# An antibody Fv against a Streptomyces SH3b protein

## The starting design and its pose

The target is an SH3b domain-containing protein from Streptomyces, and the sequence shown may be one domain of it. The binder is an antibody Fv. All structures and binding effects here come from calculation, not experiment.

Target: MQLRAPARMAATAVLALSVTAGLAVTTAPTARAAQMPCKPRVYYKINTSGVNFRTGPSTSYASKGLLYKGDWGKKIATKGSWIKLRLGQKSRTGLAKNTTGWVAKKYAYDCVPLQLD

Starting design: VH: DVQLQESGPSLVKPSQTLSLTCSVTGDSIKNNEWSWIRKFPGNRLEYMGYVDPDGDTDYNPSLKSRISITRDTSKNQYYLDLNSVTTEDTATYYCANFLNFYWGQGTLVTVSA VL: DIVLTQSPATLSVTPGNSVSLSCRASQSVDYDLHWYQQKSHESPRLLIKYVSTRASGIPSRFRGRGRGTRFRLSINSVETEDFGMYFCQQSNELPFTFGGGTKLEIK

Structure prediction before any mutation:
Amino acid sequence: MQLRAPARMAATAVLALSVTAGLAVTTAPTARAAQMPCKPRVYYKINTSGVNFRTGPSTSYASKGLLYKGDWGKKIATKGSWIKLRLGQKSRTGLAKNTTGWVAKKYAYDCVPLQLD
Amino acid sequence: DVQLQESGPSLVKPSQTLSLTCSVTGDSIKNNEWSWIRKFPGNRLEYMGYVDPDGDTDYNPSLKSRISITRDTSKNQYYLDLNSVTTEDTATYYCANFLNFYWGQGTLVTVSA
Amino acid sequence: DIVLTQSPATLSVTPGNSVSLSCRASQSVDYDLHWYQQKSHESPRLLIKYVSTRASGIPSRFRGRGRGTRFRLSINSVETEDFGMYFCQQSNELPFTFGGGTKLEIK
């Protein structure tokens, strides 16, 4: 009965290797990585997935939805440990470009300015 | 070209509400953050607050509950209401946008009996 | 609130000479520091945004530098139209705040 490894190998060859190869076409998100501006130095990228995009600068405020690693926006302001962003593109969860919201500052990383500054 | 123009009374009596309008041309106000700033005699500038694209506001704590900033997107206007004014509220009032650095021409409001 | 302290309060200069204006923040404002010129009865005019980027139409004799809590505006070879008030302003943290200003006047 316990040819499970070989039989699973054969059946899980379905698991397959070829499906993973198709999914390994992970080049689709490359366009997102190229598009965050760094000038002027007001653009911030989310570095952690599952970050609440809130209506106000604390955890007591409702979430508009989640931001994921690679979502980015223009800084509008900060208040304490919170940063208000305006999304520079549609978020990975479908929040429209220009939606505003607050995230905990620890999840937002700015672009380093070009050395020419 | 985005232009901001303040309008409203130039004289308000103490204890009344100061009400100003900012008319915006060249952009839709629903797509940006719009602020009020005032300059006192003696050249001190004070940020008063803003309204954002979702209609949410931020107010300078120095103004507490006396301030209200609202908007009418159909008229492309936003408004300042400052309640219970005193002579210390005499200033030139500006509408402005801090992300794009737009400023109106300013309007002097004098609060006196 | 972040306090911006400008010095000197008044700076007298002969046209053709260069000057440097100081703005010091009570806590870091990162790069979110801007410079305005204001002449009597006019709106503030943006000179420099984000520490060092000149606004459109601003002559190259205006230069900004700094980071964090210490910022300077330099005006090389001051011209007669440069006299007036100069303000720094921070947009790093709410409430946004302005410096008290430096008056640039003819010597």

Numbering is sequential along each chain. Binder residues carry HC (heavy chain) or LC (light chain), and unprefixed residues belong to the target.

The Fv sits across a face of strands and adjoining loops. HC D52, HC D54 and HC D58 form salt bridges with K84, K64 and K79, while HC N31 and HC N32 hydrogen-bond to R86. HC E33 and HC L99 rest against I76. On the light chain, LC Y31 and LC Y50 cover P40 to V42, LC D32 pairs with K75, and CDR-L3 makes backbone hydrogen bonds with T78.

Each mutant is built on and compared with the baseline, the best design so far.

## CDR-L1 and CDR-H1

Introducing LC Y31N sharply lowers the predicted affinity for the target. The tyrosine lies against R41, whereas the mutant cannot be placed reliably. An aromatic ring offers arginine a broad, flat surface, which a small amide probably cannot replace.

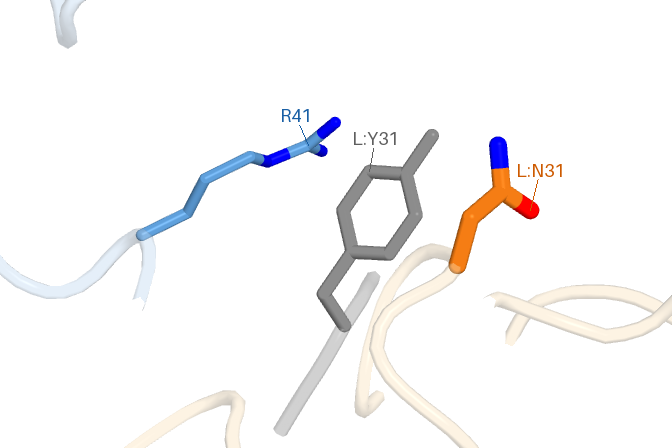
LC Y31N near R41, with the old side chain in gray, the new one in orange and target residues in blue. Throughout, dashed lines are the polar contacts of just the one model drawn; the discussion ignores those that don't recur across predictions.

By the model's reckoning, LC Y31D is a weaker binder than the baseline. The aspartate only grazes R41, and the Fv adopts a different pose. Although the charges are opposite, no salt bridge forms to make up for the ring.

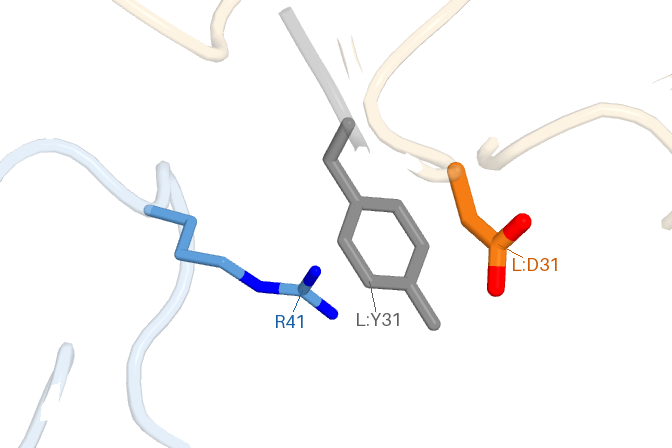
LC Y31D beside target R41.

Calculations indicate that HC E33V strongly disfavors complex formation. The glutamate packs against I76, and with valine no dependable pose emerges. Valine might seem a natural partner for isoleucine, but the glutamate's reach, or its charge on this basic surface, may matter more.

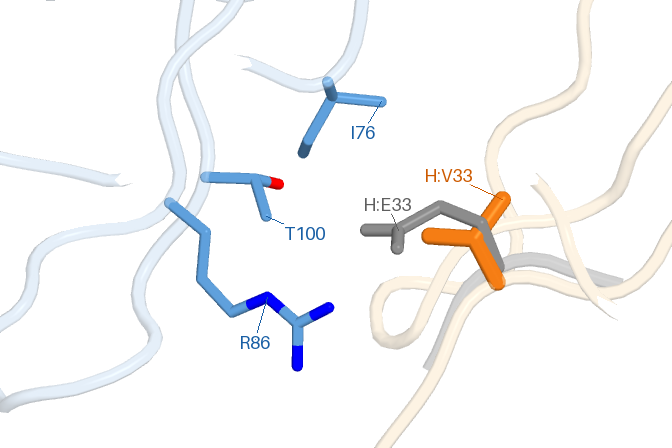
HC E33V laid onto the earlier pose, with target I76, R86 and T100.

For the LC D32K mutant, predicted affinity declines steeply. The aspartate forms a salt bridge with K75, while the mutant has no clear binding mode. Reversing the charge likely turns attraction into repulsion.

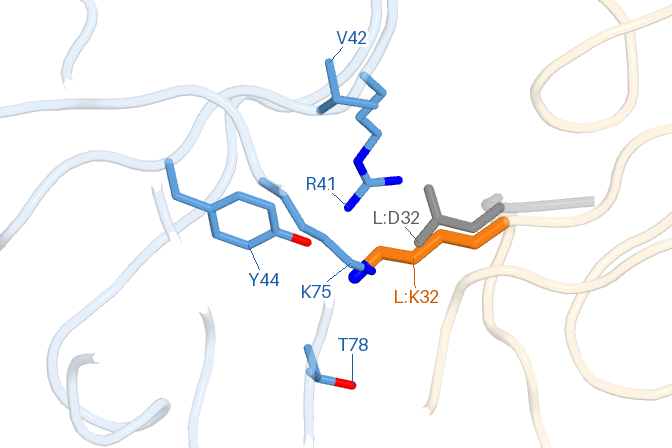
LC D32K laid onto the earlier pose, with target R41, V42, Y44, K75 and T78.

## The CDR3 loops along the K74–A77 strand

In the LC F96V mutant, modelled binding is much weaker than in the baseline. The phenylalanine packs on A77, and without it the pose is uncertain. Alanine protrudes so little that the binder probably has to supply the bulk here.

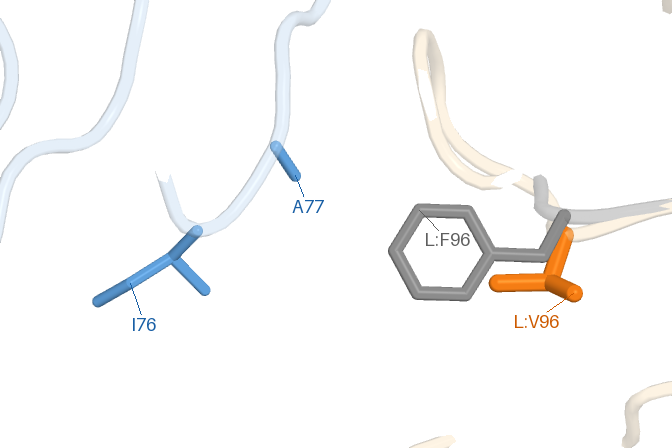
LC F96V laid onto the earlier pose, with target I76 and A77.

Introducing HC L99V greatly lowers the computed affinity. Leucine lies against K74 and I76, but the valine mutant does not dock convincingly. The shorter side chain presumably gives up nonpolar contact and offers nothing in exchange.

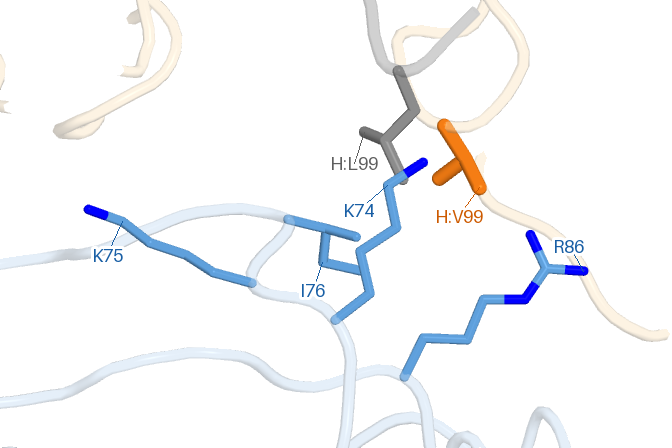
HC L99V with target K74, K75, I76 and R86.

By the model's reckoning, pairing HC L99F with LC Y50I makes a far weaker binder. The original residues cover separate patches, K74 and I76 for the leucine and P40 and V42 for the tyrosine. The double mutant has no trustworthy pose, and the loss cannot be assigned to either mutation. The starting design remains the baseline.

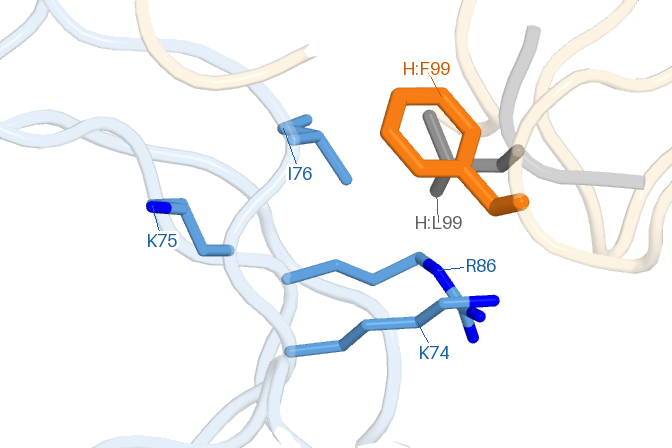
HC L99F with target K74, K75, I76 and R86.

## CDR-H2 and CDR-H3

Calculations indicate that HC D56E favors complex formation, and it enters the baseline. The aspartate only brushes T55, whereas glutamate forms a salt bridge with K64. One extra methylene apparently brings the same charge within reach of a partner. New contacts also appear between HC N31 and N98, HC E33 and R86, and HC D52 and T100.

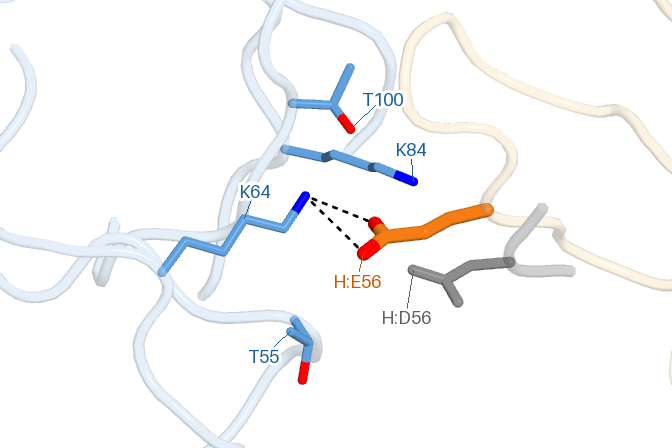
HC D56E with target T55, K64, K84 and T100.

For the HC L99E mutant, predicted affinity improves, so this mutation is also carried forward. Glutamate gives up leucine's contact with I76 but still packs on K74, and it adds salt bridges to both K74 and R86. Lysine has a nonpolar stem and a charged tip, and glutamate seems to make use of both. Elsewhere, LC E93 gains hydrogen bonds to T78 and the G80 backbone, while HC E33 stops packing on R86.

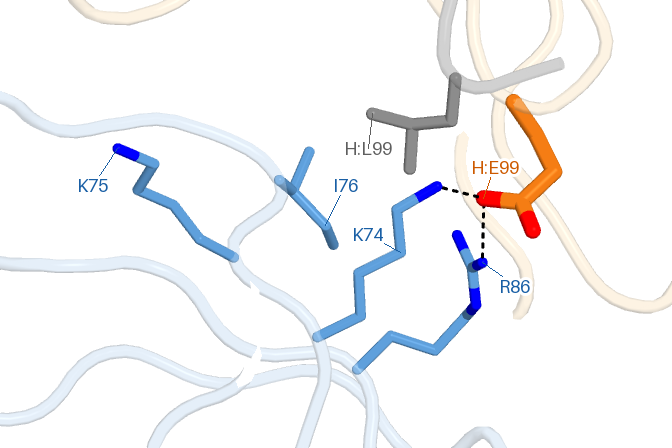
HC L99E with target K74, K75, I76 and R86.

## CDR-L2 and the CDR3 loops

In the LC S52D mutant, modelled binding is about as strong as in the baseline, and the mutation is not kept. Neither residue makes a lasting contact with the target. Extra negative charge appears to do little without a partner nearby.

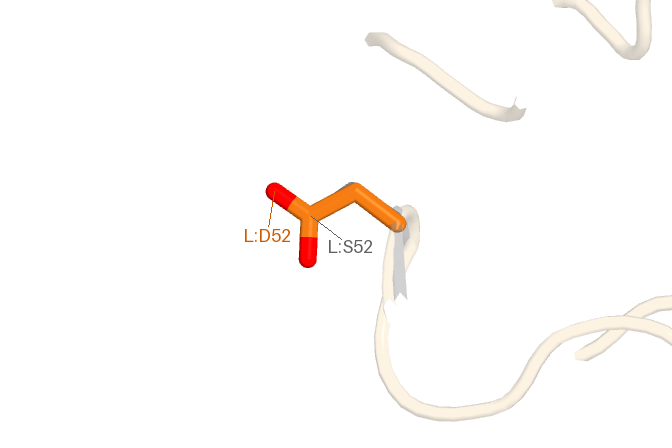
LC S52D, with no target residue close enough to be drawn.

Introducing HC E99K drastically lowers the predicted affinity. The glutamate bridges K74 and R86, and the lysine mutant yields no credible pose. A positive charge between those two residues would likely be repelled by both.

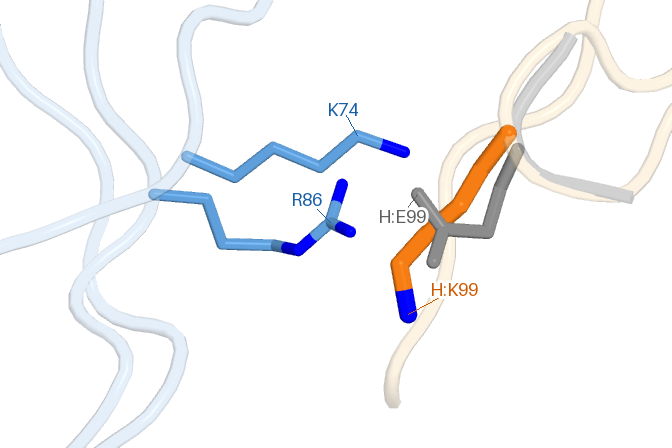
HC E99K laid onto the earlier pose, with target K74 and R86.

By the model's reckoning, LC L94K is a much weaker binder than the baseline. Leucine packs against A77, K79 and W102 while its backbone bonds to that of T78. The mutant's placement is unresolved. Lysine probably fits this largely nonpolar patch poorly, and it would bring like charge close to K79.

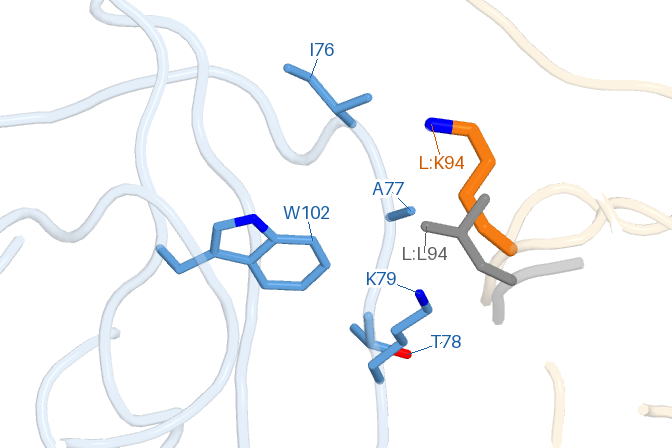
LC L94K laid onto the earlier pose, with target I76, A77, T78, K79 and W102.

## The light chain at R41 and K75

Calculations indicate that LC Y31V and LC N92D together favor complex formation, and both join the baseline. LC D92 turns the asparagine's hydrogen bond with K75 into a salt bridge and preserves the backbone bonding to T78. Next door, LC E93 gains packing on K79. LC V31 only skims R41 and V42, where the tyrosine both packs on R41 and hydrogen-bonds to it.

The salt bridge is a plausible source of the gain, but neither mutation is tested alone. The ring is evidently dispensable in this setting, though the contacts do not show why valine is tolerated when asparagine and aspartate fare poorly in the starting design.

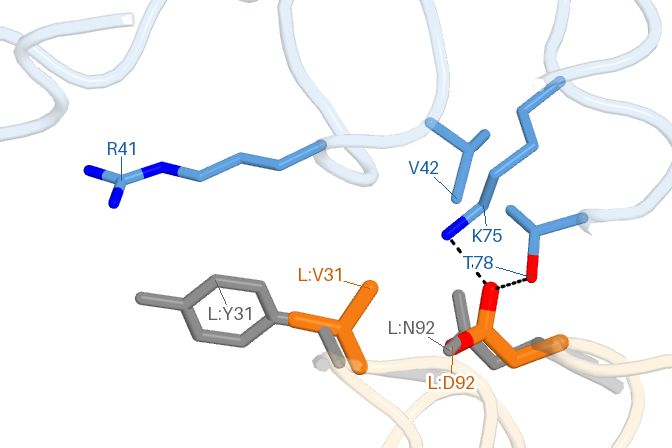
LC N92D and LC Y31V with target R41, V42, K75 and T78.

## Around R86 and W102

For the mutant combining HC P53D and HC E99L, predicted affinity falls heavily. Proline packs on R86 and T100, whereas the aspartate finds no stable contact. Leucine rests on I76 and R86 but forfeits the salt bridges to K74 and R86. HC E33 trades its I76 contact for a salt bridge with K84, HC N31 loses N98, and LC R67 comes close to the like-charged R41. The earlier comparison at HC 99 suggests that leucine explains part of the drop, but the share due to HC P53D is unknown.

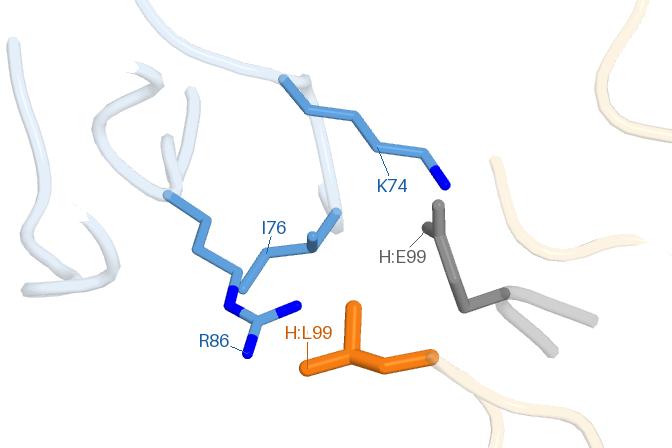
HC E99L with target K74, I76 and R86.

In the LC L94I mutant, computed binding is roughly as strong as in the baseline, which stays unchanged. Isoleucine retains the T78 backbone bond and the W102 contact, and packs on K79 in place of A77. Either aliphatic shape seems to serve.

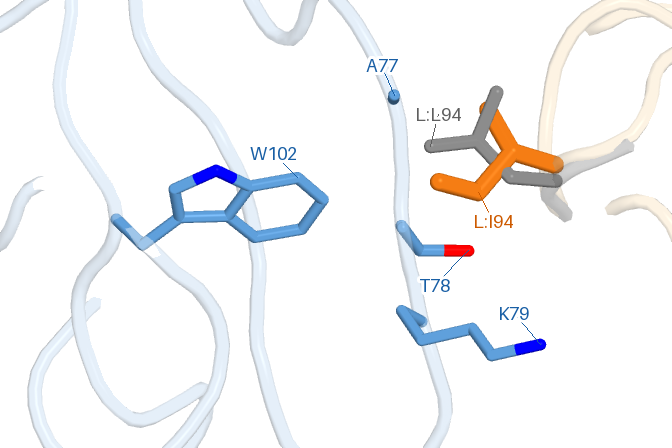
LC L94I with target A77, T78, K79 and W102.

Introducing HC E99D leaves the predicted affinity about the same, and the baseline keeps glutamate. Aspartate still packs on K74 and bridges K74 and R86, although the pose shifts and HC N31 loses its hydrogen bond to N98. Charge appears to matter more here than exact length.

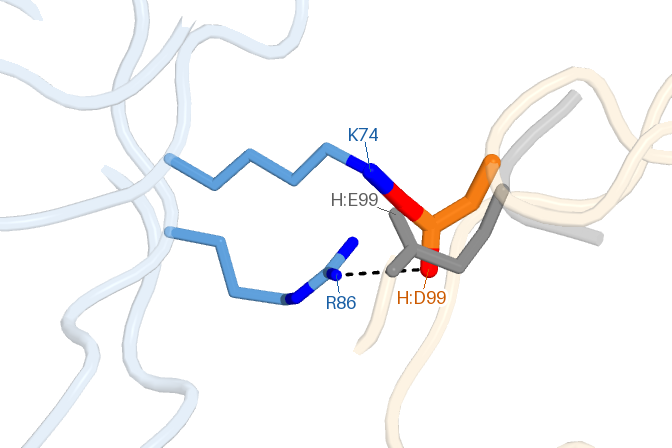
HC E99D with target K74 and R86.

## The interface as a whole

The best design carries HC D56E, HC L99E, LC Y31V and LC N92D. It is predicted to bind far better than the starting design, with a confidently modelled interface.

Final design: VH: DVQLQESGPSLVKPSQTLSLTCSVTGDSIKNNEWSWIRKFPGNRLEYMGYVDPDGETDYNPSLKSRISITRDTSKNQYYLDLNSVTTEDTATYYCANFENFYWGQGTLVTVSA VL: DIVLTQSPATLSVTPGNSVSLSCRASQSVDVDLHWYQQKSHESPRLLIKYVSTRASGIPSRFRGRGRGTRFRLSINSVETEDFGMYFCQQSDELPFTFGGGTKLEIK

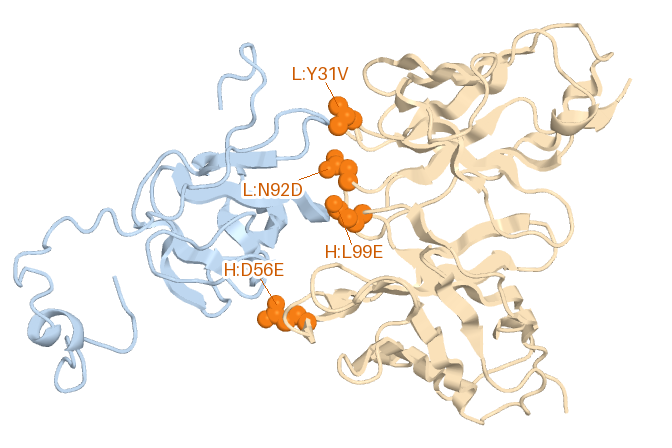
The final complex, with the target in pale blue, the binder in pale orange and the side chains that differ from the start as orange spheres.

The predictions favor acidic side chains placed where they can reach the target's lysines and arginines. HC 99 takes glutamate or aspartate between K74 and R86, while HC 56 prefers the longer glutamate to join HC D54 at K64. HC D52 pairs with K84, and LC D30, LC D32 and LC D92 surround K75. HC E33, which contacts I76 and R86, is worth keeping.

The models also favor a close nonpolar fit around A77 and W102, with phenylalanine at LC 96 and leucine or isoleucine at LC 94, beside the CDR-L3 backbone bonds to T78. LC Y50 and HC P53 provide further packing, though neither is tested alone.

The calculations argue against lysine at LC 32, LC 94 or HC 99, valine at HC 33, HC 99 or LC 96, and small polar residues at LC 31. Acid added without a salt-bridge partner, as at LC 52, brings no predicted benefit.